# Redesigning a minibinder against ATP synthase subunit delta

The target is subunit delta of ATP synthase from a bacterium of the Terrabacteria group.

Target sequence: MASAAKRYAQAVVELATERGTLDDWQRDLNVLAEFMARQDMAPLFQSPNVPEAQKEQMLDTALADAQPEARNLAKMLIARERLAIVPRLVTEFTKARMAVQGIVVADVTTAEPLSARGEIEMRARLQEMFGKQVELHMHTDPDIIGGLIVRVGDQLIDGSVVNQLRVLRNRLATGAITP

Starting binder, 65 residues: MRLTKEEFKARVKKEYKDYLKYAKDEKAADALIKRMYKMFKNLDADDQIEMAQLFLLLYVPEYAQ

Co-folded model of the target and the binder:
């Protein structure tokens, strides 16, 4: 089943691509989703007892600087009782926008945080390796001991010291008769 | 059930007439409806009409206000 969120996101991406407003739409959708996720706001948007007009008024304030199209989207979602799709809508929009713009997300895990210069070099190397622009998401996990783990889309490159030791251990267990 | 092309056009014109008046002329309005049908023809009828509303709100935001 194609979710309503995915269908909405694809329609927005198509129009935003046509109009050159993909980045404006990302900003506006992030504002919408972040406002709705606030602890003081989320129960109100989830409640069937809060009048539609009240939900609209709250969003008018949050989206005051947003594109008219984004405010209209929010109002439509309220009227159709589809506000629950907003988190998935933003995820699907972000995925489709990055595909249109030729950007891939690289999740990189290292044992210790990289310096700002190290992140710049990492991005450049990953961009050369994959031939695409890279949005770098850095994670730190001391349990890998050293090296790095890179996830790009469905690809996983595990160059961690922990993995290298596991591979060596398995080779010794499989090919060795040493007790 | 999916709407046919003719059913879709008739229903969009009936339900969203005020949005369509922002088109330059009837030829432009028909072209917009044709574009929407091409995009949404594989959805069931209720989803086709919902997506038409979305597309119109995005395409002609001035009316929705």
């Amino acid at each position: 089943m194609a979710s309503a969120a995915k269908r909405y996101a694809q329609a927005v991406v198509e129009l935003a691509t046509e109009r050159g407003t993909l980045d404006d739409w990302q900003r506006d959708l992030n504002v919408l989703a972040e406002f709705m996720a606030r602890q003081d706001m989320a129960p109100l948007f989830q409640s069937p007892n809060v009048p539609e007009a009240q939900k609209e008024q709250m969003l008018d304030t949050a989206l005051a600087d947003a594109q008219p199209e984004a405010r209209n989207l929010a109002k439509m979602l309220i009227a159709r009782e589809r506000l629950a799709i907003v988190p998935r809508l933003v995820t699907e929009f972000t995925k489709a926008r990055m595909a249109v713009q030729g950007i891939v997300v690289a999740d990189v895990t290292t044992a210790e945080p990289l310096s700002a210069r190290g992140e710049i070099e990492m991005r450049a190397r990953l961009q050369e390796m994959f031939g695409k622009q890279v949005e770098l998401h850095m994670h730190t996990d001391p349990d890998i001991i050293g090296g790095l783990i890179v996830r790009v889309g469905d690809q996983l490159i595990d160059g961690s010291v922990v993995n290298q030791l596991r591979v060596l251990r398995n080779r010794l267990a499989t090919g060795a008769i040493t007790p | 059930m999916r709407l046919t092309k003719e059913e879709f056009k008739a229903r969009v014109k009936k339900e969203y007439k005020d949005y369509l008046k922002y088109a330059k002329d009837e030829k432009a309005a028909d072209a917009l409806i044709k574009r929407m049908y091409k995009m949404f023809k594989n959805l069931d009828a209720d989803d086709q009409i919902e997506m038409a509303q979305l597309f119109l709100l995005l395409y002609v935001p001035e009316y929705a206000q």

The site is helical. Target residues Tyr8, Ala11, Val12, Leu15, Trp25, Leu73 and Met76 provide a largely nonpolar surface, accompanied by charged residues such as Arg7, Glu14, Glu18, Arg80 and Arg82. The binder meets it mainly through helix 3, with help from helix 2.

All structures and outcomes here are computed, and none has been checked by experiment. Each trial is compared with the parent sequence, the best design so far.

## Trial 1: Serine in place of Leu58

Serine in place of Leu58 is predicted to impair binding severely. From helix 3, the leucine contacts target Val12, Leu15, Trp25 and Glu69, while its backbone hydrogen-bonds to Arg19. The variant has no reliable pose, probably because serine is too small and polar to cover this patch.

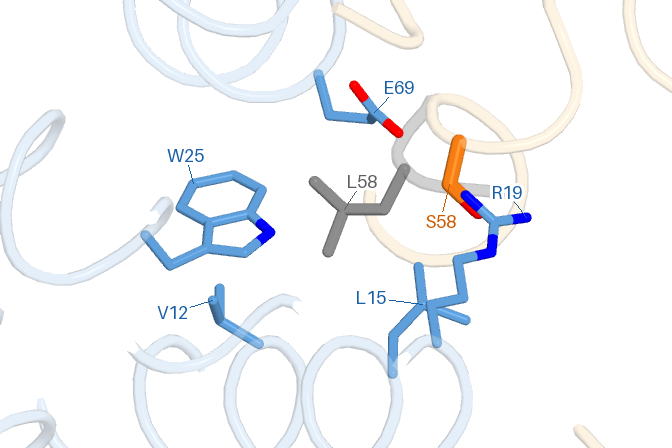
Serine (orange) in place of binder Leu58 (gray), overlaid on the parent pose, with target Val12, Leu15 and Trp25 in blue. Throughout, dashed lines are the polar contacts of just the one model drawn; only those that persist from model to model count as bonds in the text.

## Trial 2: Histidine in place of Glu50

With histidine in place of Glu50, predicted affinity falls sharply. This helix 3 glutamate hydrogen-bonds to target Tyr8, rests against Tyr8 and Arg80, and forms a salt bridge with Arg82. Losing its negative charge may explain why the variant cannot be placed confidently.

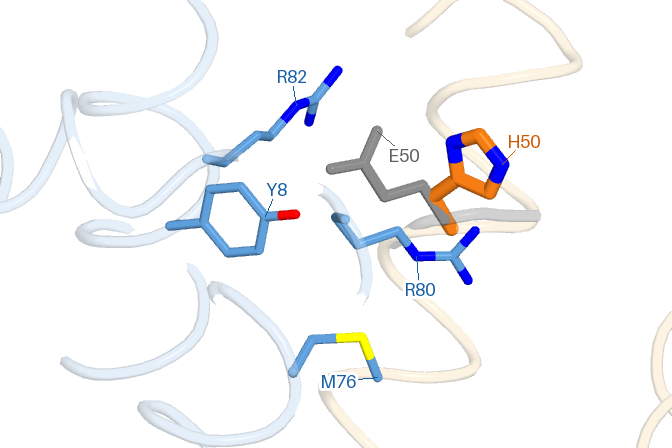
Histidine in place of binder Glu50, with target Tyr8, Arg80 and Arg82.

## Trial 3: Glutamine in place of Arg35, alanine in place of Pro61

Glutamine at 35 with alanine at 61 ranks far worse. Arg35, in helix 2, forms salt bridges with target Glu14 and Glu18. Pro61, in helix 3, touches target Pro68 and Glu69 and makes a backbone hydrogen bond to Asn72. No dependable pose emerges, and the two effects cannot be separated.

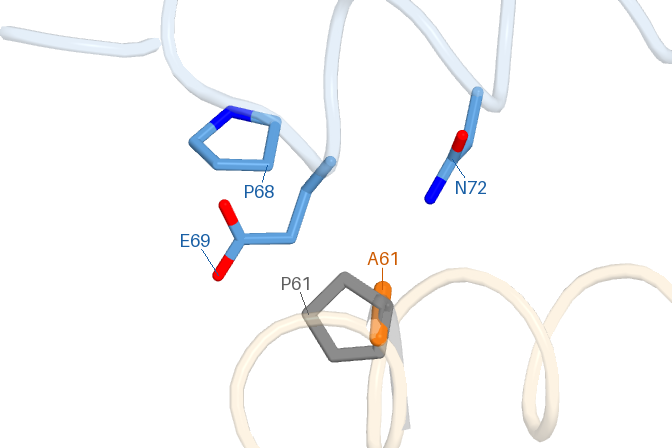
Alanine in place of binder Pro61, with target Pro68, Glu69 and Asn72.

## Trial 4: Tyrosine in place of Gln53

Tyrosine in place of Gln53 underperforms in silico. This helix 3 position keeps its contact with target Met76 but loses its hydrogen bond to Arg80, suggesting that the amide contributes more than bulk.

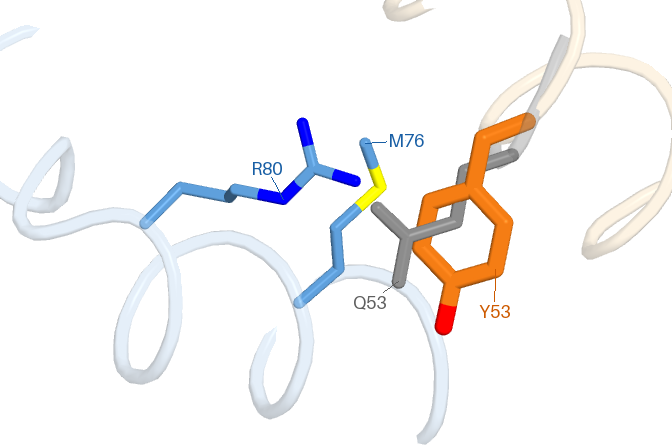
Tyrosine in place of binder Gln53, with target Met76 and Arg80.

## Trial 5: Methionine in place of Leu54

Methionine in place of Leu54 leaves predicted affinity about level and is not kept. Both side chains reach from helix 3 to target Tyr8 and Met76, and flexible methionine adds Ala11 and Leu73. Binder Leu58 meanwhile trades target Val12 for Leu73, so the packing seems rearranged without being improved.

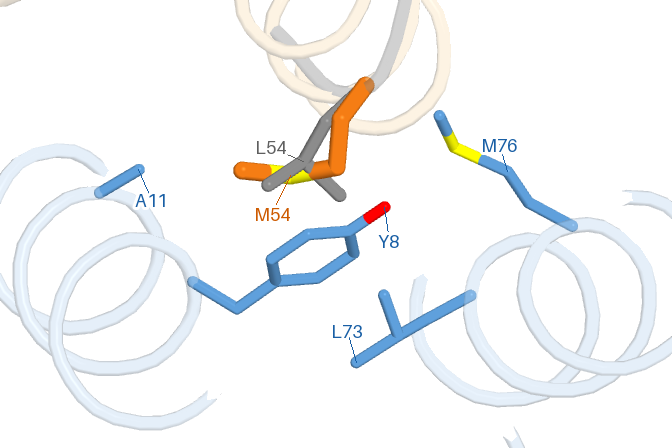
Methionine in place of binder Leu54, with target Tyr8, Ala11, Leu73 and Met76.

## Trial 6: Tyrosine in place of Leu58

The calculation strongly disfavors tyrosine in place of Leu58 and finds no convincing pose. A rigid ring bearing a hydroxyl may fit poorly where leucine meets target Val12, Leu15 and Trp25.

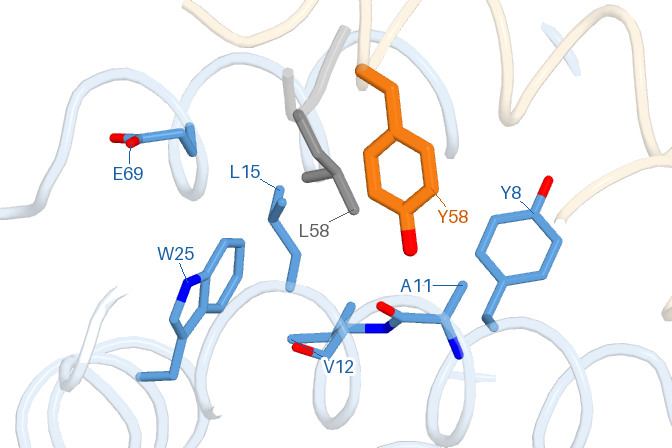
Tyrosine in place of binder Leu58, overlaid on the parent pose, with target Val12, Leu15 and Trp25.

## Trial 7: Tyrosine in place of Glu50

Tyrosine in place of Glu50 ranks far worse, and its placement is uncertain. Like histidine, it can hydrogen-bond but offers target Arg82 no negative charge, a plausible shared cause.

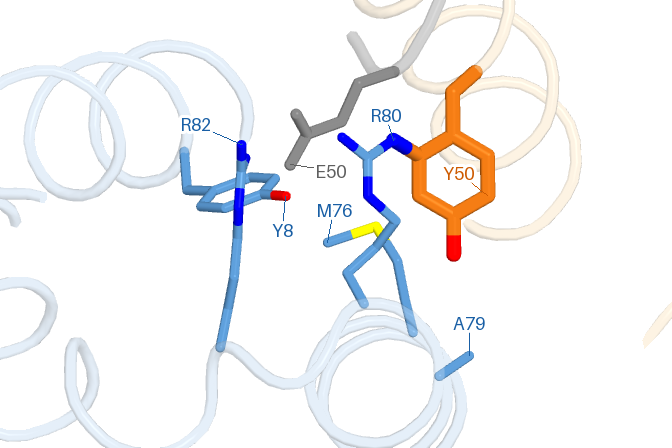
Tyrosine in place of binder Glu50, with target Tyr8, Arg80 and Arg82.

## Trial 8: Alanine in place of Pro61, proline in place of Glu62

Alanine at 61 with proline at 62 is predicted to improve binding, and the pair enters the parent sequence. Ala61 still touches target Pro68 and Glu69 but loses the backbone bond to Asn72. Pro62 lies against target Glu69, whereas Glu62 had no steady partner. Binder Phe55 also takes over from Tyr59 in contacting target Leu15. Moving the proline may reshape the end of helix 3, and removing an acid near target Glu69 may ease repulsion.

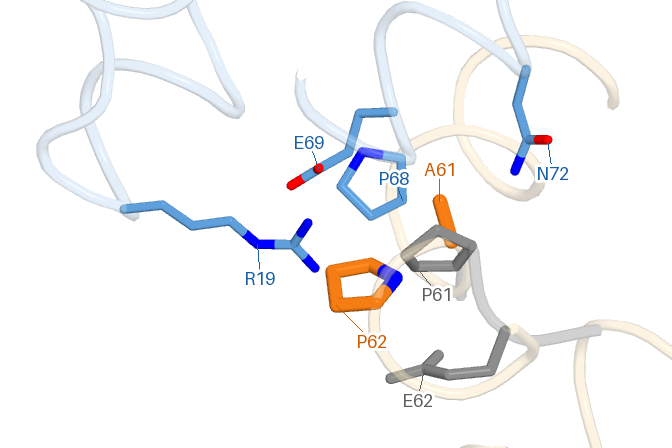
Alanine and proline in place of binder Pro61 and Glu62, with target Arg19, Pro68, Glu69 and Asn72.

## Trial 9: Asparagine in place of Leu57

With asparagine in place of Leu57, predicted affinity falls steeply. The helix 3 leucine lies against target Asn72 and Met76. The variant lacks a trustworthy pose, perhaps because a polar amide is a poor partner for methionine.

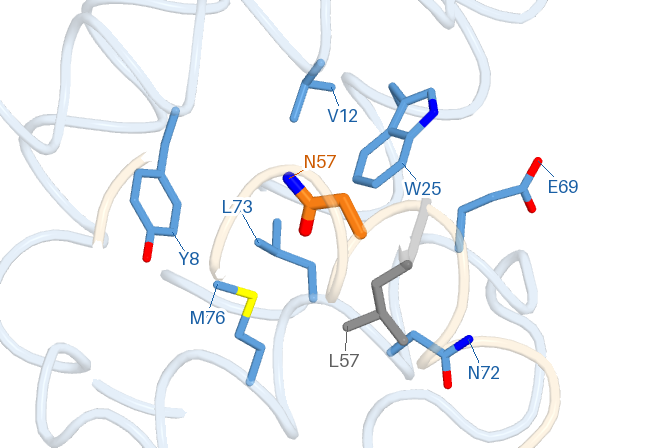
Asparagine in place of binder Leu57, overlaid on the parent pose, with target Asn72 and Met76.

## Trial 10: Aspartate in place of Tyr16, phenylalanine in place of Leu58

Aspartate at 16 with phenylalanine at 58 greatly underperforms in silico, giving no reliable complex. Tyr16, in helix 1, only grazes target Arg80. Earlier results cast suspicion on replacing Leu58, although Asp16 could also disturb the binder's fold.

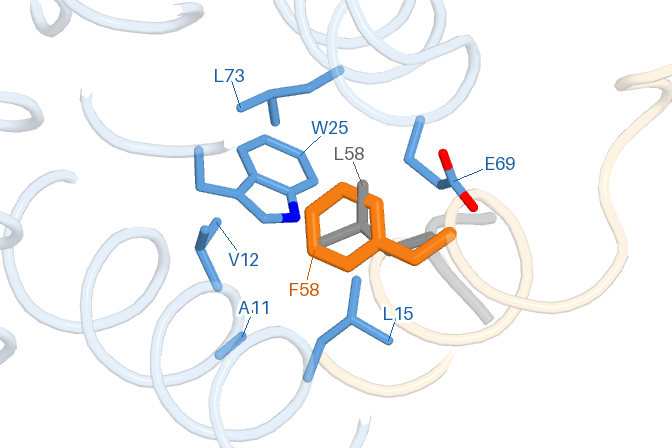
Phenylalanine in place of binder Leu58, with target Val12, Leu15 and Trp25.

## Trial 11: Asparagine in place of Met39, glutamine in place of Glu50

Asparagine at 39 with glutamine at 50 is strongly disfavored by the calculation, and the pose is unresolved. Met39, in helix 2, rests on target Glu14. Glutamine keeps the shape of Glu50 without its charge, again hinting that the salt bridge matters, but either change could be responsible.

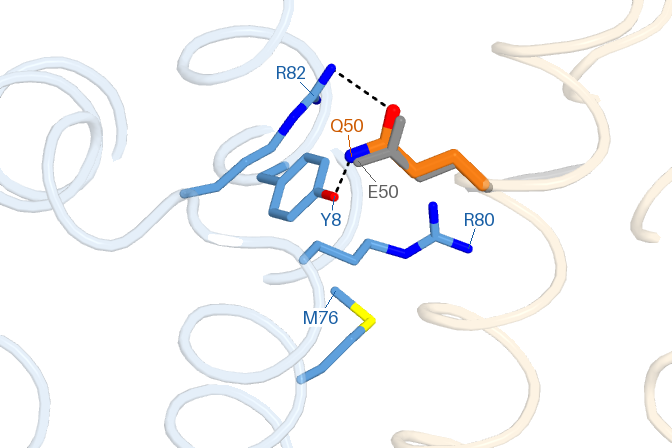
Glutamine in place of binder Glu50, with target Tyr8, Arg80 and Arg82.

## Trial 12: Tyrosines in place of Met51 and Gln65

Tyrosines at 51 and 65 rank far worse, with no credible pose. Met51, in helix 3, contacts target Arg7 and Tyr8, while terminal Gln65 touches target Pro68. A ring may crowd the space methionine fills, though neither change is tested alone.

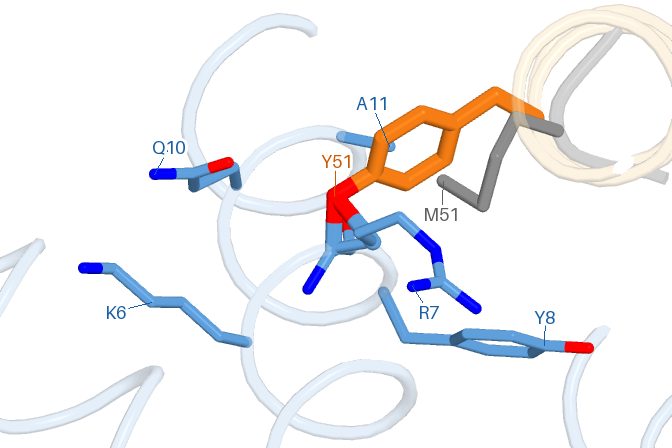
Tyrosine in place of binder Met51, with target Arg7, Tyr8 and Ala11.

## Trial 13: Glutamate in place of Ala28

Glutamate in place of Ala28 ranks about the same and is not retained. Neither residue at this helix 2 position makes lasting contact with the target, which probably explains the indifference.

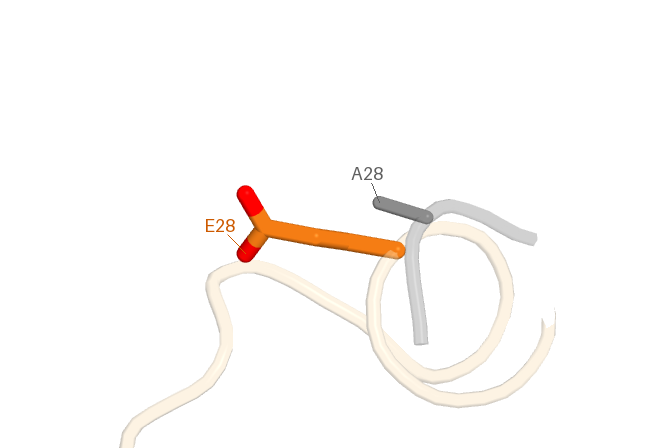
Glutamate in place of binder Ala28, with no target residue near enough to draw.

## Trial 14: Phenylalanine in place of Leu54, serine in place of Pro62

Phenylalanine at 54 with serine at 62 is predicted to impair binding greatly. Phe54 adds contacts with target Ala11 and Leu73, and Ser62 gains a hydrogen bond to target Arg19. However, binder Glu50 no longer packs against target Tyr8 and Arg80, nor binder Gln53 against target Met76. The ring may displace its neighbors, or losing the proline may be costly.

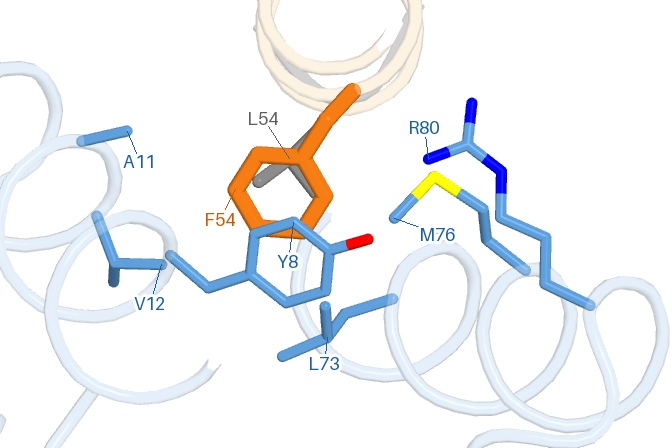
Phenylalanine in place of binder Leu54, with target Tyr8, Ala11, Leu73 and Met76.

## Trial 15: Glutamine in place of Arg35

Glutamine in place of Arg35 outperforms the parent sequence in silico and is carried forward. Hydrogen bonds replace the salt bridges to target Glu14 and Glu18. Binder Leu57 and Ala61 gain contacts with target Asn72, while binder Leu58 loses target Val12, Leu15 and Arg19, suggesting that helix 3 settles differently. These exchanges do not clearly explain the gain.

This design differs from that of trial 3 only by proline in place of Glu62, so that change is decisive in this background.

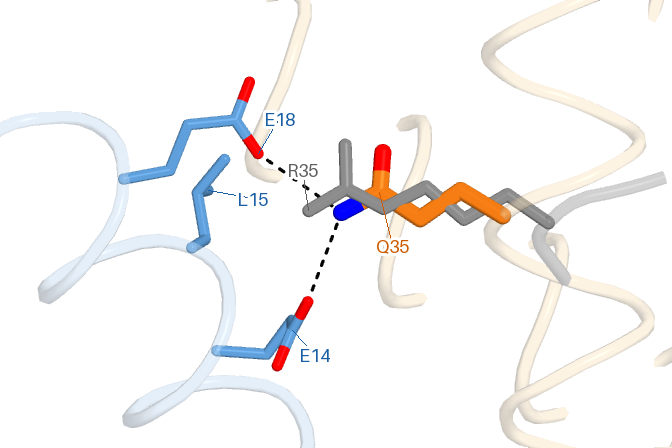
Glutamine in place of binder Arg35, with target Glu14, Leu15 and Glu18.

## Trial 16: Serine in place of Asp44, asparagine in place of Leu57

With serine at 44 and asparagine at 57, predicted affinity falls sharply and no firm pose remains. Asp44 is a loop residue without a steady target partner. Asn57, already damaging alone, is the likelier cause.

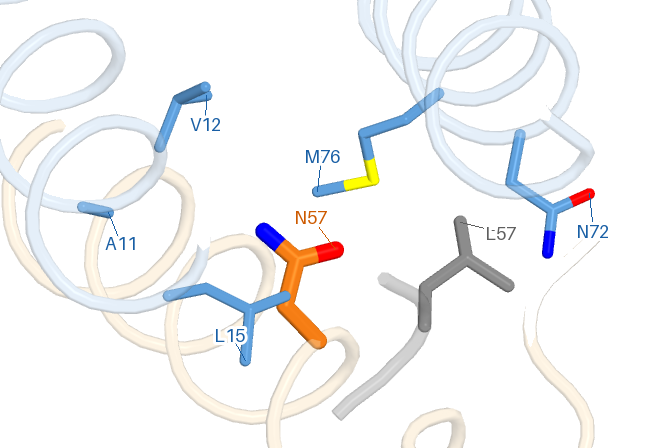
Asparagine in place of binder Leu57, overlaid on the parent pose, with target Leu15, Asn72 and Met76.

## Trial 17: Proline in place of Arg2, glutamate in place of Leu43

Proline at 2 with glutamate at 43, both in loops, ranks far worse. Glu43 preserves leucine's contact with target Arg7 and adds a salt bridge, while position 2 has no steady target contact before or after. Binder Leu57 loses its backbone bond to target Asn72, but the contacts scarcely account for so large a drop.

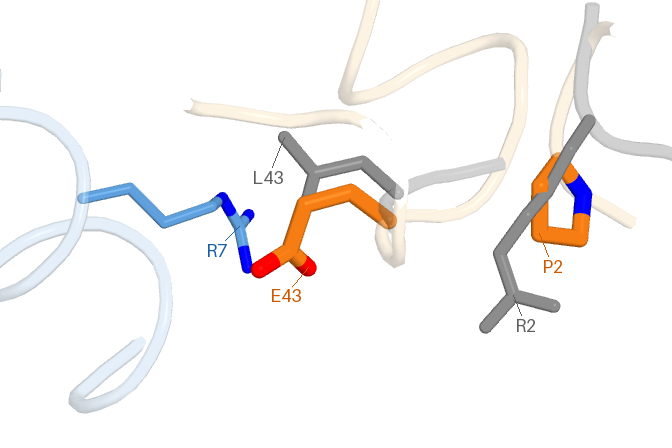
Glutamate and proline in place of binder Leu43 and Arg2, with target Arg7.

## Trial 18: Asparagine in place of Asp30, glutamate in place of Leu43

Asparagine at 30 with glutamate at 43 leaves predicted affinity essentially unchanged, and the parent sequence stands. Position 30, in helix 2, makes no steady target contact, and Glu43 again pairs with target Arg7. This points to Pro2 as the previous trial's liability, unless Asn30 compensates here.

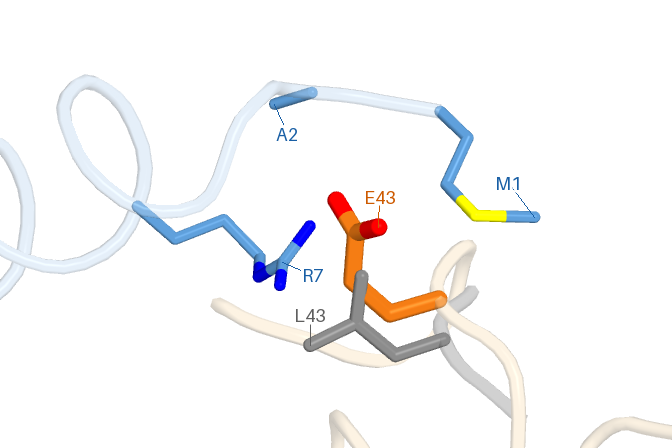
Glutamate in place of binder Leu43, with target Met1, Ala2 and Arg7.

## The final design

The best design comes from trial 15. It carries Gln35, Ala61 and Pro62, has a confidently predicted interface, and ranks far better than the start.

Final sequence: MRLTKEEFKARVKKEYKDYLKYAKDEKAADALIKQMYKMFKNLDADDQIEMAQLFLLLYVAPYAQ

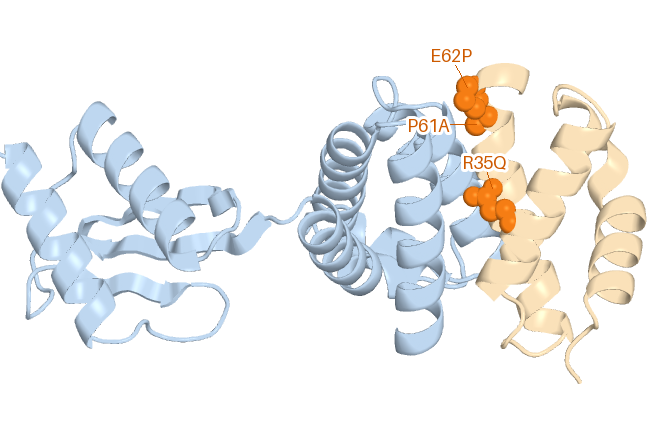
The final complex, with the target pale blue, the binder pale orange and changed side chains as orange spheres.

## What the target wants from a binder

The predictions favor an aliphatic face on helix 3: Leu57 against target Asn72 and Met76, Leu58 against target Trp25 and Leu73, and leucine or methionine at 54 against target Tyr8 and Met76. Beside it, they favor glutamate at 50 for target Tyr8 and Arg82, and glutamine at 53 for target Arg80. Binder Asp47 and Met51 remain against target Arg7. At the edges, the calculation prefers Ala61 together with Pro62 and, given that pair, neutral glutamine at 35.

The predictions argue against serine or tyrosine at 58, asparagine at 57, aromatic residues at 50 and tyrosine at 53. Rings at 51 and 54 and proline at 2 are also suspect, though tried only alongside other changes. Extra contacts, even a new salt bridge, do not by themselves ensure higher predicted affinity.